# Tuning a helical minibinder against ErpK

## The starting interface

The starting design was an 81-residue, three-helix minibinder set against a largely helical surface of the ErpK protein from Capnocytophaga. All structures and effects described here came from prediction, not measurement, and real binding may differ.

Target sequence, possibly a single domain: MDKEQFLKEAQDKISALTEKISTLTESLGLQTGDLKEKAQEEINKLLADKSSLTEKLEALKNLSGDKWEEAKDAFNEISSGNISDGIQKGINSLKNLF

Starting binder sequence: SLAEFQRLQAESVARAATLIREKKRAGGMTDAEVMSSAMNEVIREVENDPGIKSPLVRIDMKIFAKQLKKEMLKVIARKAQ

Here is the predicted structure of the unmutated complex.
């Protein structure tokens, strides 16, 4: 897959996340209690995913040669869901120091 | 890889804990100032870490550290009142 095609597919993923976030955000006002809290958590997770892909896509545009090939393979290996899970573990480790 | 990313996250949290303990021991800062100072150092260390080979992994580590800082500042604020 060439660089131009790969970047387009990555942009399509970002667009899909944006649409999913918009859909969940629109429905948020119709929910109450636990359902609203869970929907907000999902929205936050998707926002982290979008931020991750957006910043990574920009970095990929600036790469060339051998660095491009190495970075392309890593692009899809890390999900932003693992960022959210790691944050909760980090909070649990650090909160007791305060 | 995912395992490497999780290892880097754990190392950054351990580093943050060390810095927090040192800054609290030194005195002169509020809890919020200690957290911000420690996490700003962690973010800078991630930015300059030669052990992070992939620029994409570095980006995700920076997002992780910045988000952890924000969430911990909320935790500290809640404990204050």
């Amino acid at each position: 897959m060439d660089k131009e095609q790969f970047l387009k597919e990555a942009q399509d993923k970002i667009s899909a996340l944006t649409e999913k976030i918009s859909t969940l955000t629109e429905s948020l006002g119709l929910q109450t209690g636990d359902l609203k809290e869970k929907a907000q958590e999902e929205i936050n997770k998707l926002l982290a995913d979008k931020s991750s892909l957006t910043e990574k896509l920009e970095a990929l545009k600036n790469l060339s040669g051998d660095k491009w090939e190495e970075a392309k393979d890593a692009f899809n290996e890390i999900s932003s869901g693992n960022i959210s899970d790691g944050i909760q573990k980090g909070i649990n480790s650090l909160k007791n120091l305060f | 890889s995912l395992a490497e990313f999780q290892r880097l996250q754990a190392e950054s949290v351990a580093r943050a804990a060390t810095l927090i303990r040192e800054k609290k021991r030194a005195g002169g800062m509020t809890d919020a100032e200690v957290m911000s100072s420690a996490m700003n150092e962690v973010i800078r260390e991630v930015e300059n870490d030669p052990g992070i080979k992939s620029p994409l992994v570095r980006i995700d580590m920076k997002i992780f550290a910045k988000q952890l800082k924000k969430e911990m500042l909320k935790v500290i604020a809640r404990k204050a009142q």

On binder helix 1, Phe5 lay against target Ile78, Asn82 and Ile83. Helix 2 gathered around target Phe98. On helix 3, binder Asp60 hydrogen-bonded to target Ser52 and formed a salt bridge with target Lys56, while binder Phe64, Leu68 and Met72 covered a mostly nonpolar strip from target Gly86 to Phe98.

## Along the binder's helices

The first candidate, p.Val75Thr, was predicted to be neutral. Valine had only grazed target Ile91 and Lys95, and the similarly sized threonine grazed Ile91, suggesting a peripheral position. The starting sequence remained the working design.

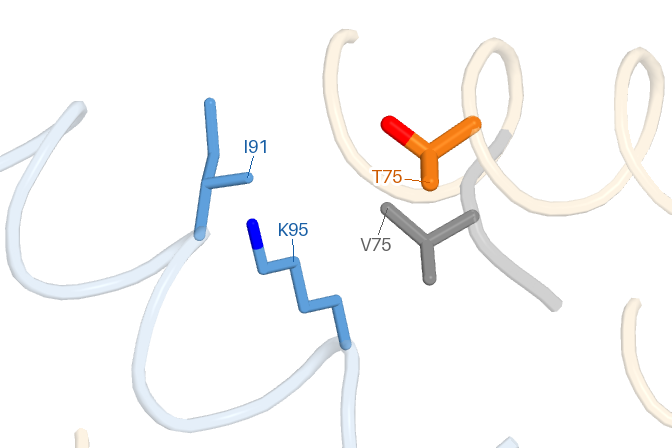
Binder p.Val75Thr near target Ile91 and Lys95, with the old side chain gray, the new one orange and target residues blue. These views use one predicted model apiece and draw its polar contacts as dashes; the text goes by what most predictions agree on, which may be fewer bonds.

The replacement p.Phe64Tyr was also predicted to leave binding about the same, and was not kept. Both rings rested on target Gly86 and Ile87. Tyrosine added a hydrogen bond to the Gly86 backbone, without evident benefit.

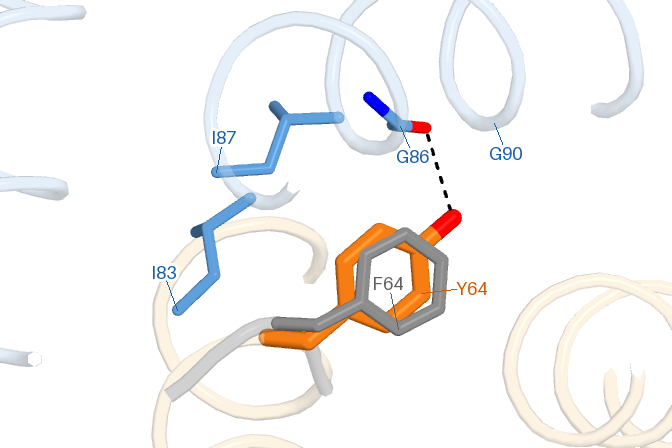
Binder p.Phe64Tyr beside target Ile83, Gly86, Ile87 and Gly90.

Together, p.Leu2Gly, p.Val13Met, p.Met35Leu and p.Ile59Arg were predicted to improve binding, and this candidate became the working design. Binder Gly2 traded leucine's contact with target Asn82 for a backbone hydrogen bond to target Glu77. Binder Met13 met target Lys89 and Gly90 rather than Gly90 and Leu94, and binder Leu35 stayed on target Phe98. Binder Arg59 formed a salt bridge with target Glu55, which isoleucine could only lean on, and binder Arg78 gained one with target Glu37. Better charge pairing may have helped, but no replacement was tested alone.

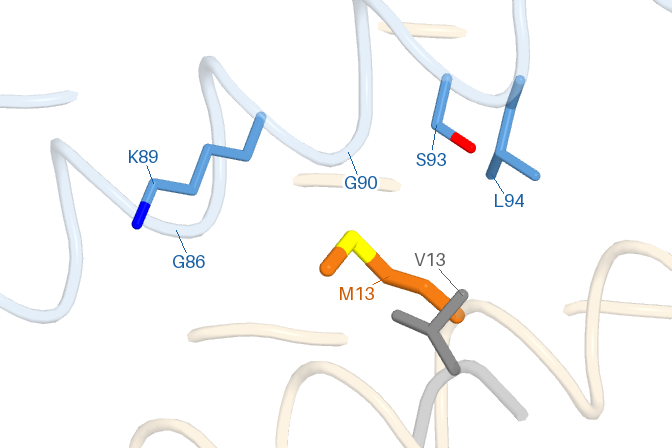
Binder p.Val13Met near target Lys89, Gly90 and Leu94.

## The start of helix 1 and the face of helix 3

Combining p.Phe5Ser, p.Gln9Ser, p.Leu56Lys and p.Glu71Ile was predicted to destabilize the complex greatly. The binder could not be placed reliably, so its new contacts were unknown. The replacements removed the ring lying on target Ile78 and Ile83, put a charge where leucine had met target Ala71 and Ala74, and changed the hydrogen-bond partners of target Asn82 and Asn44.

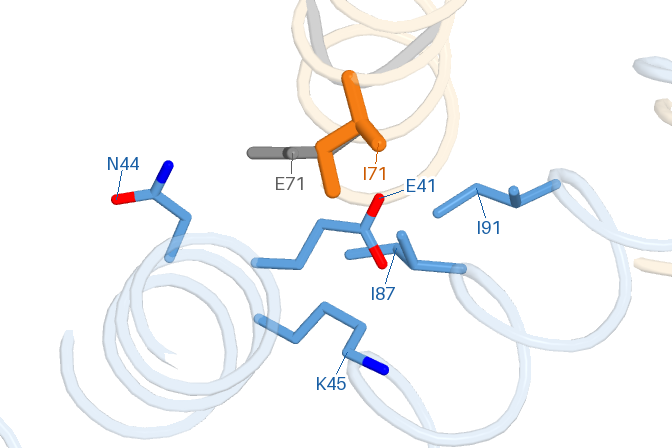
Binder p.Glu71Ile, overlaid on the working design's pose, near target Glu41, Asn44 and Ile91.

On its own, p.Phe5Gln was predicted to impair binding severely. Phenylalanine had nestled among target Glu77, Ile78, Asn82 and Ile83, whereas glutamine only brushed Glu77 and Ile83. Hydrogen bonds from binder Gln9 and Glu71 also disappeared. A flexible, polar side chain apparently could not replace the nonpolar ring.

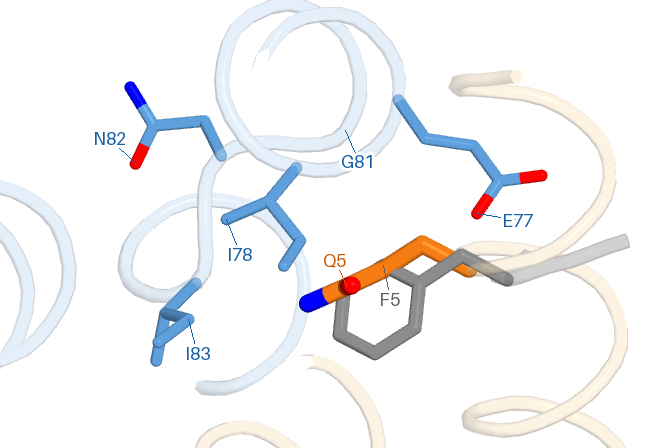
Binder p.Phe5Gln among target Glu77, Ile78, Asn82 and Ile83.

A candidate carrying p.Ser1Thr, p.Phe64Tyr, p.Leu68Phe and p.Arg78Glu was predicted to be strongly deleterious. Binder Arg78 had formed salt bridges with target Glu37 and Glu41, and glutamate put a like charge beside them, making repulsion a plausible cause. Binder Phe68 kept leucine's partners, though its bulk may have mattered. Binder Thr1 made a backbone hydrogen bond to target Glu77, and binder Tyr64 had earlier been neutral alone.

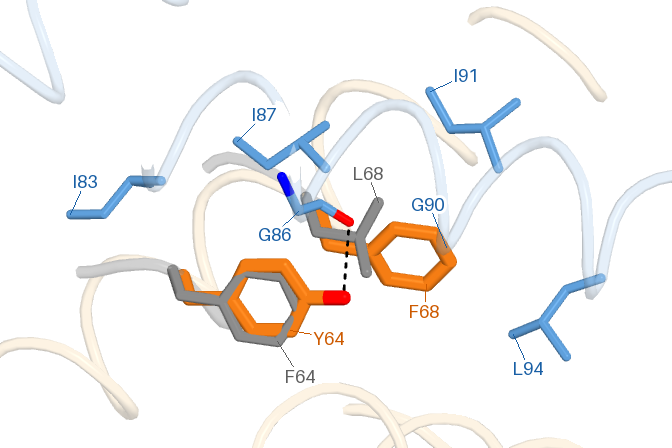
Binder p.Leu68Phe and p.Phe64Tyr along target Gly86, Ile87, Gly90, Ile91 and Leu94.

The set p.Ala17Lys, p.Arg21Lys, p.Lys24Arg and p.Glu71Arg was predicted to destabilize the complex markedly. Binder Lys17 gained a hydrogen bond to target Ser93, binder Arg24 reached target Phe98, and binder position 21 remained marginal. Binder Arg71 lost glutamate's hydrogen bond to target Asn44, and binder Gln9, Leu56 and Asp60 each lost contact with a partner. These losses may have outweighed the gains.

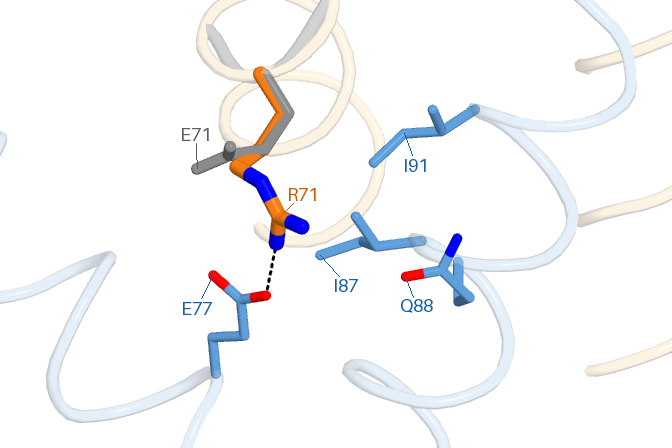
Binder p.Glu71Arg near target Ile87, Gln88 and Ile91, with the previous binder overlaid on the new pose.

With p.Gly2Asp, p.Gln9Phe, p.Leu68Asp and p.Lys79Val, binding was predicted to be greatly impaired. No dependable arrangement of the complex emerged. Aspartate probably suited target Gly90, Ile91 and Leu94 less well than leucine, since burying a charge is costly. However, the side chains at binder positions 9 and 79 also could no longer hydrogen-bond to the target backbone.

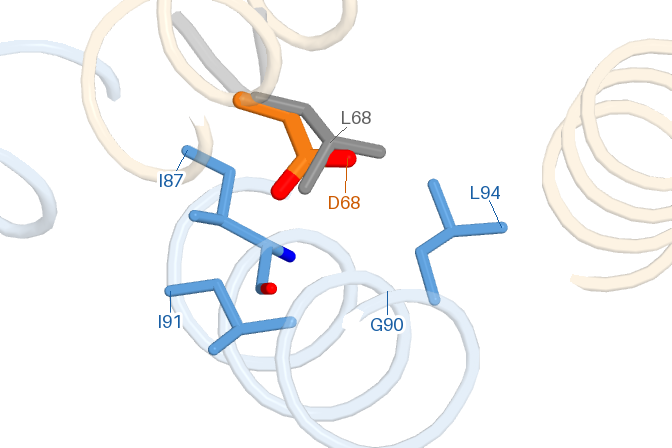
Binder p.Leu68Asp, overlaid on the working design's pose, facing target Gly90, Ile91 and Leu94.

## Around target Lys56 and Ile83

The single replacement p.Asp60Asn was predicted to impair binding. Asparagine still touched target Ile78 but lost the hydrogen bond to target Ser52 and the salt bridge with target Lys56. Because the two side chains are nearly the same shape, the negative charge seemed to be what mattered.

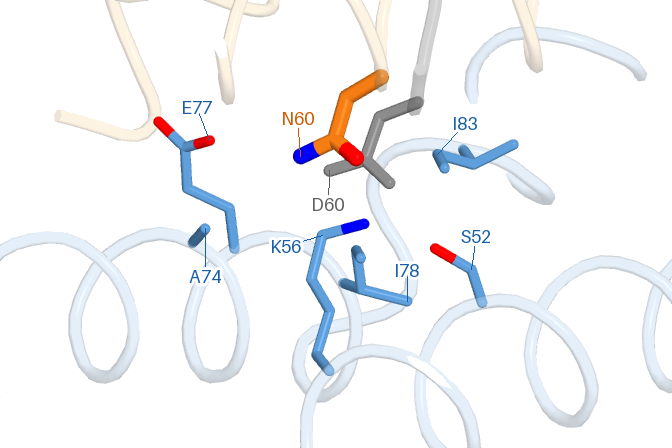
Binder p.Asp60Asn near target Ser52, Lys56, Ile78 and Ile83.

Next, p.Phe5Tyr was predicted to be highly deleterious. The ring stayed on target Ile78 and Ile83 but no longer lay against Glu77 and Asn82, and binder Gln9 lost its hydrogen bond to the target backbone. The site seemed to have little tolerance for even an added hydroxyl.

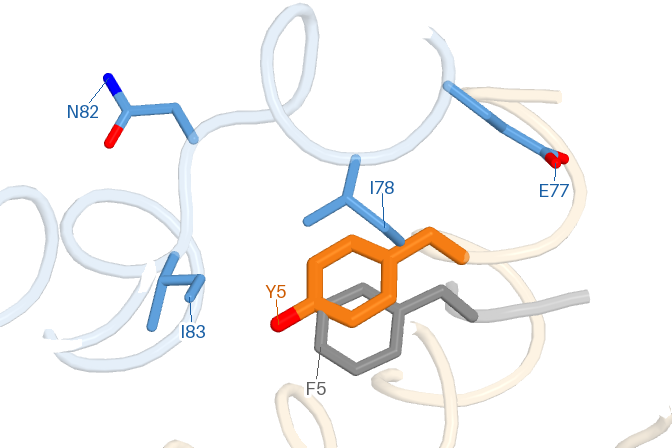
Binder p.Phe5Tyr among target Glu77, Ile78, Asn82 and Ile83.

The candidate with p.Phe64Ile was predicted to destabilize the complex. Isoleucine retained target Gly86 and Ile87 and added Ile83, but binder Phe5, Gln9 and Leu56 lost contacts. Since tyrosine had been tolerated, a flat ring may fit over the exposed glycine backbone better than a branched side chain.

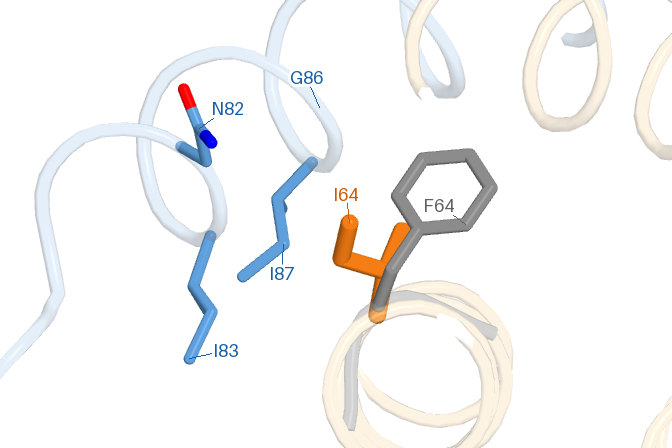
Binder p.Phe64Ile near target Ile83, Gly86 and Ile87, with the previous binder overlaid on the new pose.

## The charged flanks

Jointly, p.Phe5Val, p.Leu35Ala, p.Glu71Met and p.Arg78Tyr were predicted to impair binding heavily. The binder's placement was too uncertain to assign contacts. The candidate had shrunk side chains that met target Ile78 and Phe98, and removed the polar or charged partners of target Asn44, Glu37 and Glu41, so several causes were possible.

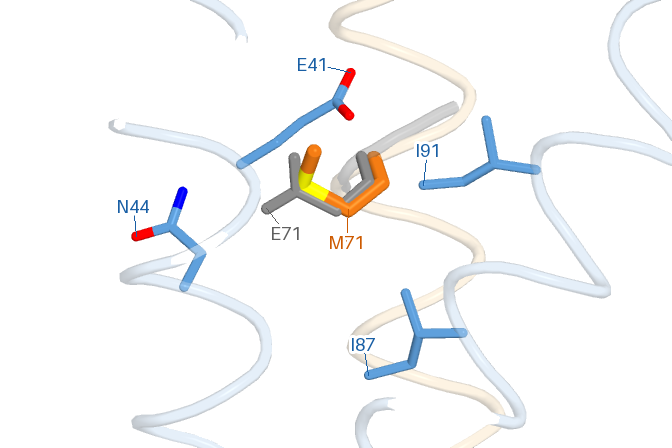
Binder p.Glu71Met, overlaid on the working design's pose, near target Glu41, Asn44 and Ile91.

The combination of p.Phe5Ile, p.Gln6Arg, p.Glu71Arg and p.Lys79Arg was predicted to be severely deleterious. Binder Arg71 turned a like-charge encounter with target Glu41 into a salt bridge, but lost target Asn44 and approached the positive target Lys45. Binder Ile5 kept only target Glu77, while binder positions 6 and 79 changed little. Loss of the ring was a likely contributor, given the single replacements there.

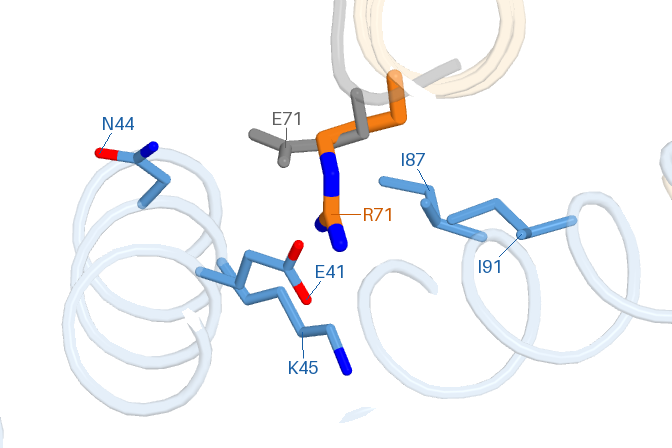
Binder p.Glu71Arg beside target Glu41, Asn44, Lys45 and Ile91.

A large destabilization was predicted for p.Val34Ile, p.Arg59Leu, p.Asp60Asn and p.Gln67Ile together. The salt bridges to target Glu55 and Lys56 vanished, although binder Asn60 hydrogen-bonded to that lysine. Binder Ile34 stayed on target Phe98, and binder Ile67 spread onto target Ser51 and Ser52. The extra packing apparently did not make up for the lost charge pairs.

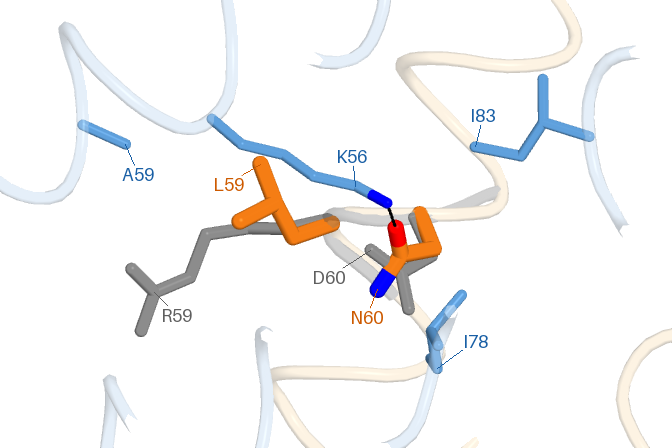
Binder p.Asp60Asn and p.Arg59Leu near target Lys56, Ala59 and Ile78, with the previous binder overlaid on the new pose.

## Helix 3, from Asp60 to position 72

The replacement p.Met72Tyr was predicted to stabilize the complex greatly and entered the working design. Tyrosine touched the same target residues as methionine: Ile91, Leu94, Lys95 and Phe98. Binder Ala17 and Leu35 gained contacts with target Leu97 and Leu94, respectively, while binder Glu71, Ile76 and Lys79 gave some up. A broad, rigid ring may have filled this patch better, though the contacts alone did not explain so large a gain.

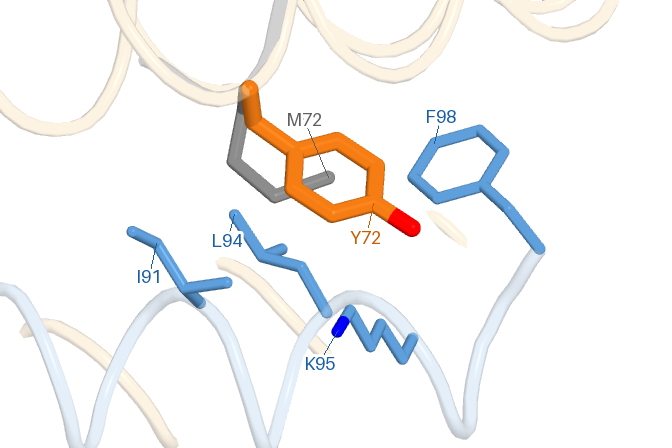
Binder p.Met72Tyr against target Ile91, Leu94, Lys95 and Phe98.

Repeated on this new background, p.Asp60Asn was predicted to be strongly deleterious. The links to target Ser52 and Lys56 again disappeared, and this time so did the salt bridge between binder Arg59 and target Glu55. This reinforced the case for a negative charge here.

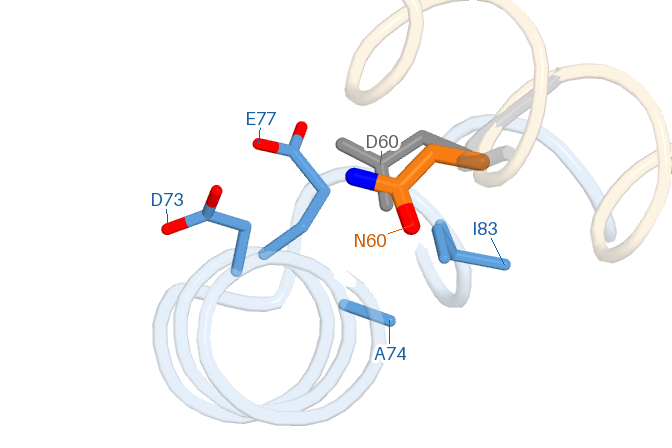
Binder p.Asp60Asn near target Ala74, Glu77 and Ile83, with the previous binder overlaid on the new pose.

Introducing p.Leu68Trp was predicted to impair binding sharply. Leucine had fitted against target Gly90, Ile91 and Leu94, but with tryptophan no trustworthy placement was found. The indole was perhaps too bulky for the space between the helices.

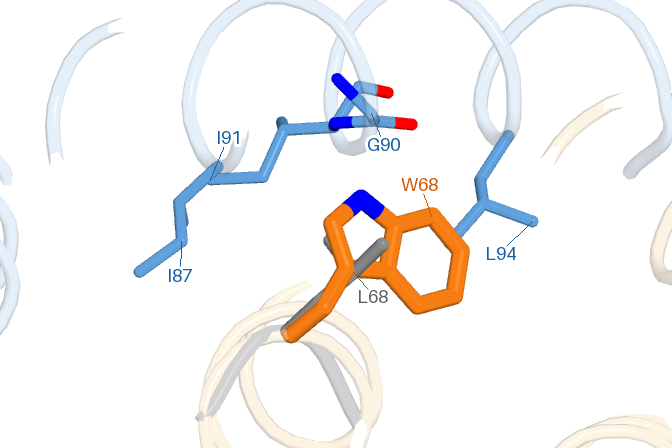
Binder p.Leu68Trp, overlaid on the working design's pose, facing target Ile87, Gly90, Ile91 and Leu94.

## The interface as a whole

The best design carried p.Leu2Gly, p.Val13Met, p.Met35Leu, p.Ile59Arg and p.Met72Tyr. It was predicted to improve binding greatly over the start, and its interface was modelled with confidence.

Final binder sequence: SGAEFQRLQAESMARAATLIREKKRAGGMTDAEVLSSAMNEVIREVENDPGIKSPLVRRDMKIFAKQLKKEYLKVIARKAQ

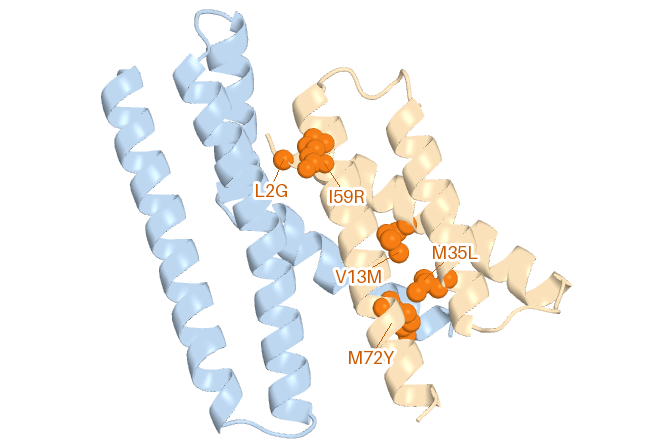
The final complex, with the target pale blue, the binder pale orange and side chains that differ from the start as orange spheres.

The predictions favored a closely fitted nonpolar core. On the binder, that meant phenylalanine at position 5 against target Ile78 and Ile83, phenylalanine or tyrosine at 64 over target Gly86 and Ile87, leucine at 68 against target Gly90, Ile91 and Leu94, and tyrosine at 72 reaching target Phe98. Around this core they favored complementary charges, most clearly binder Asp60 facing target Ser52 and Lys56. Binder Arg59 and Arg78 appeared to suit target Glu55 and Glu37, though that evidence came only from combined replacements.

The predictions argued against replacing binder Phe5, even with tyrosine, neutralizing Asp60, or placing isoleucine at 64 or tryptophan at 68. Less directly, they also disfavored an acidic side chain at binder position 68 or 78.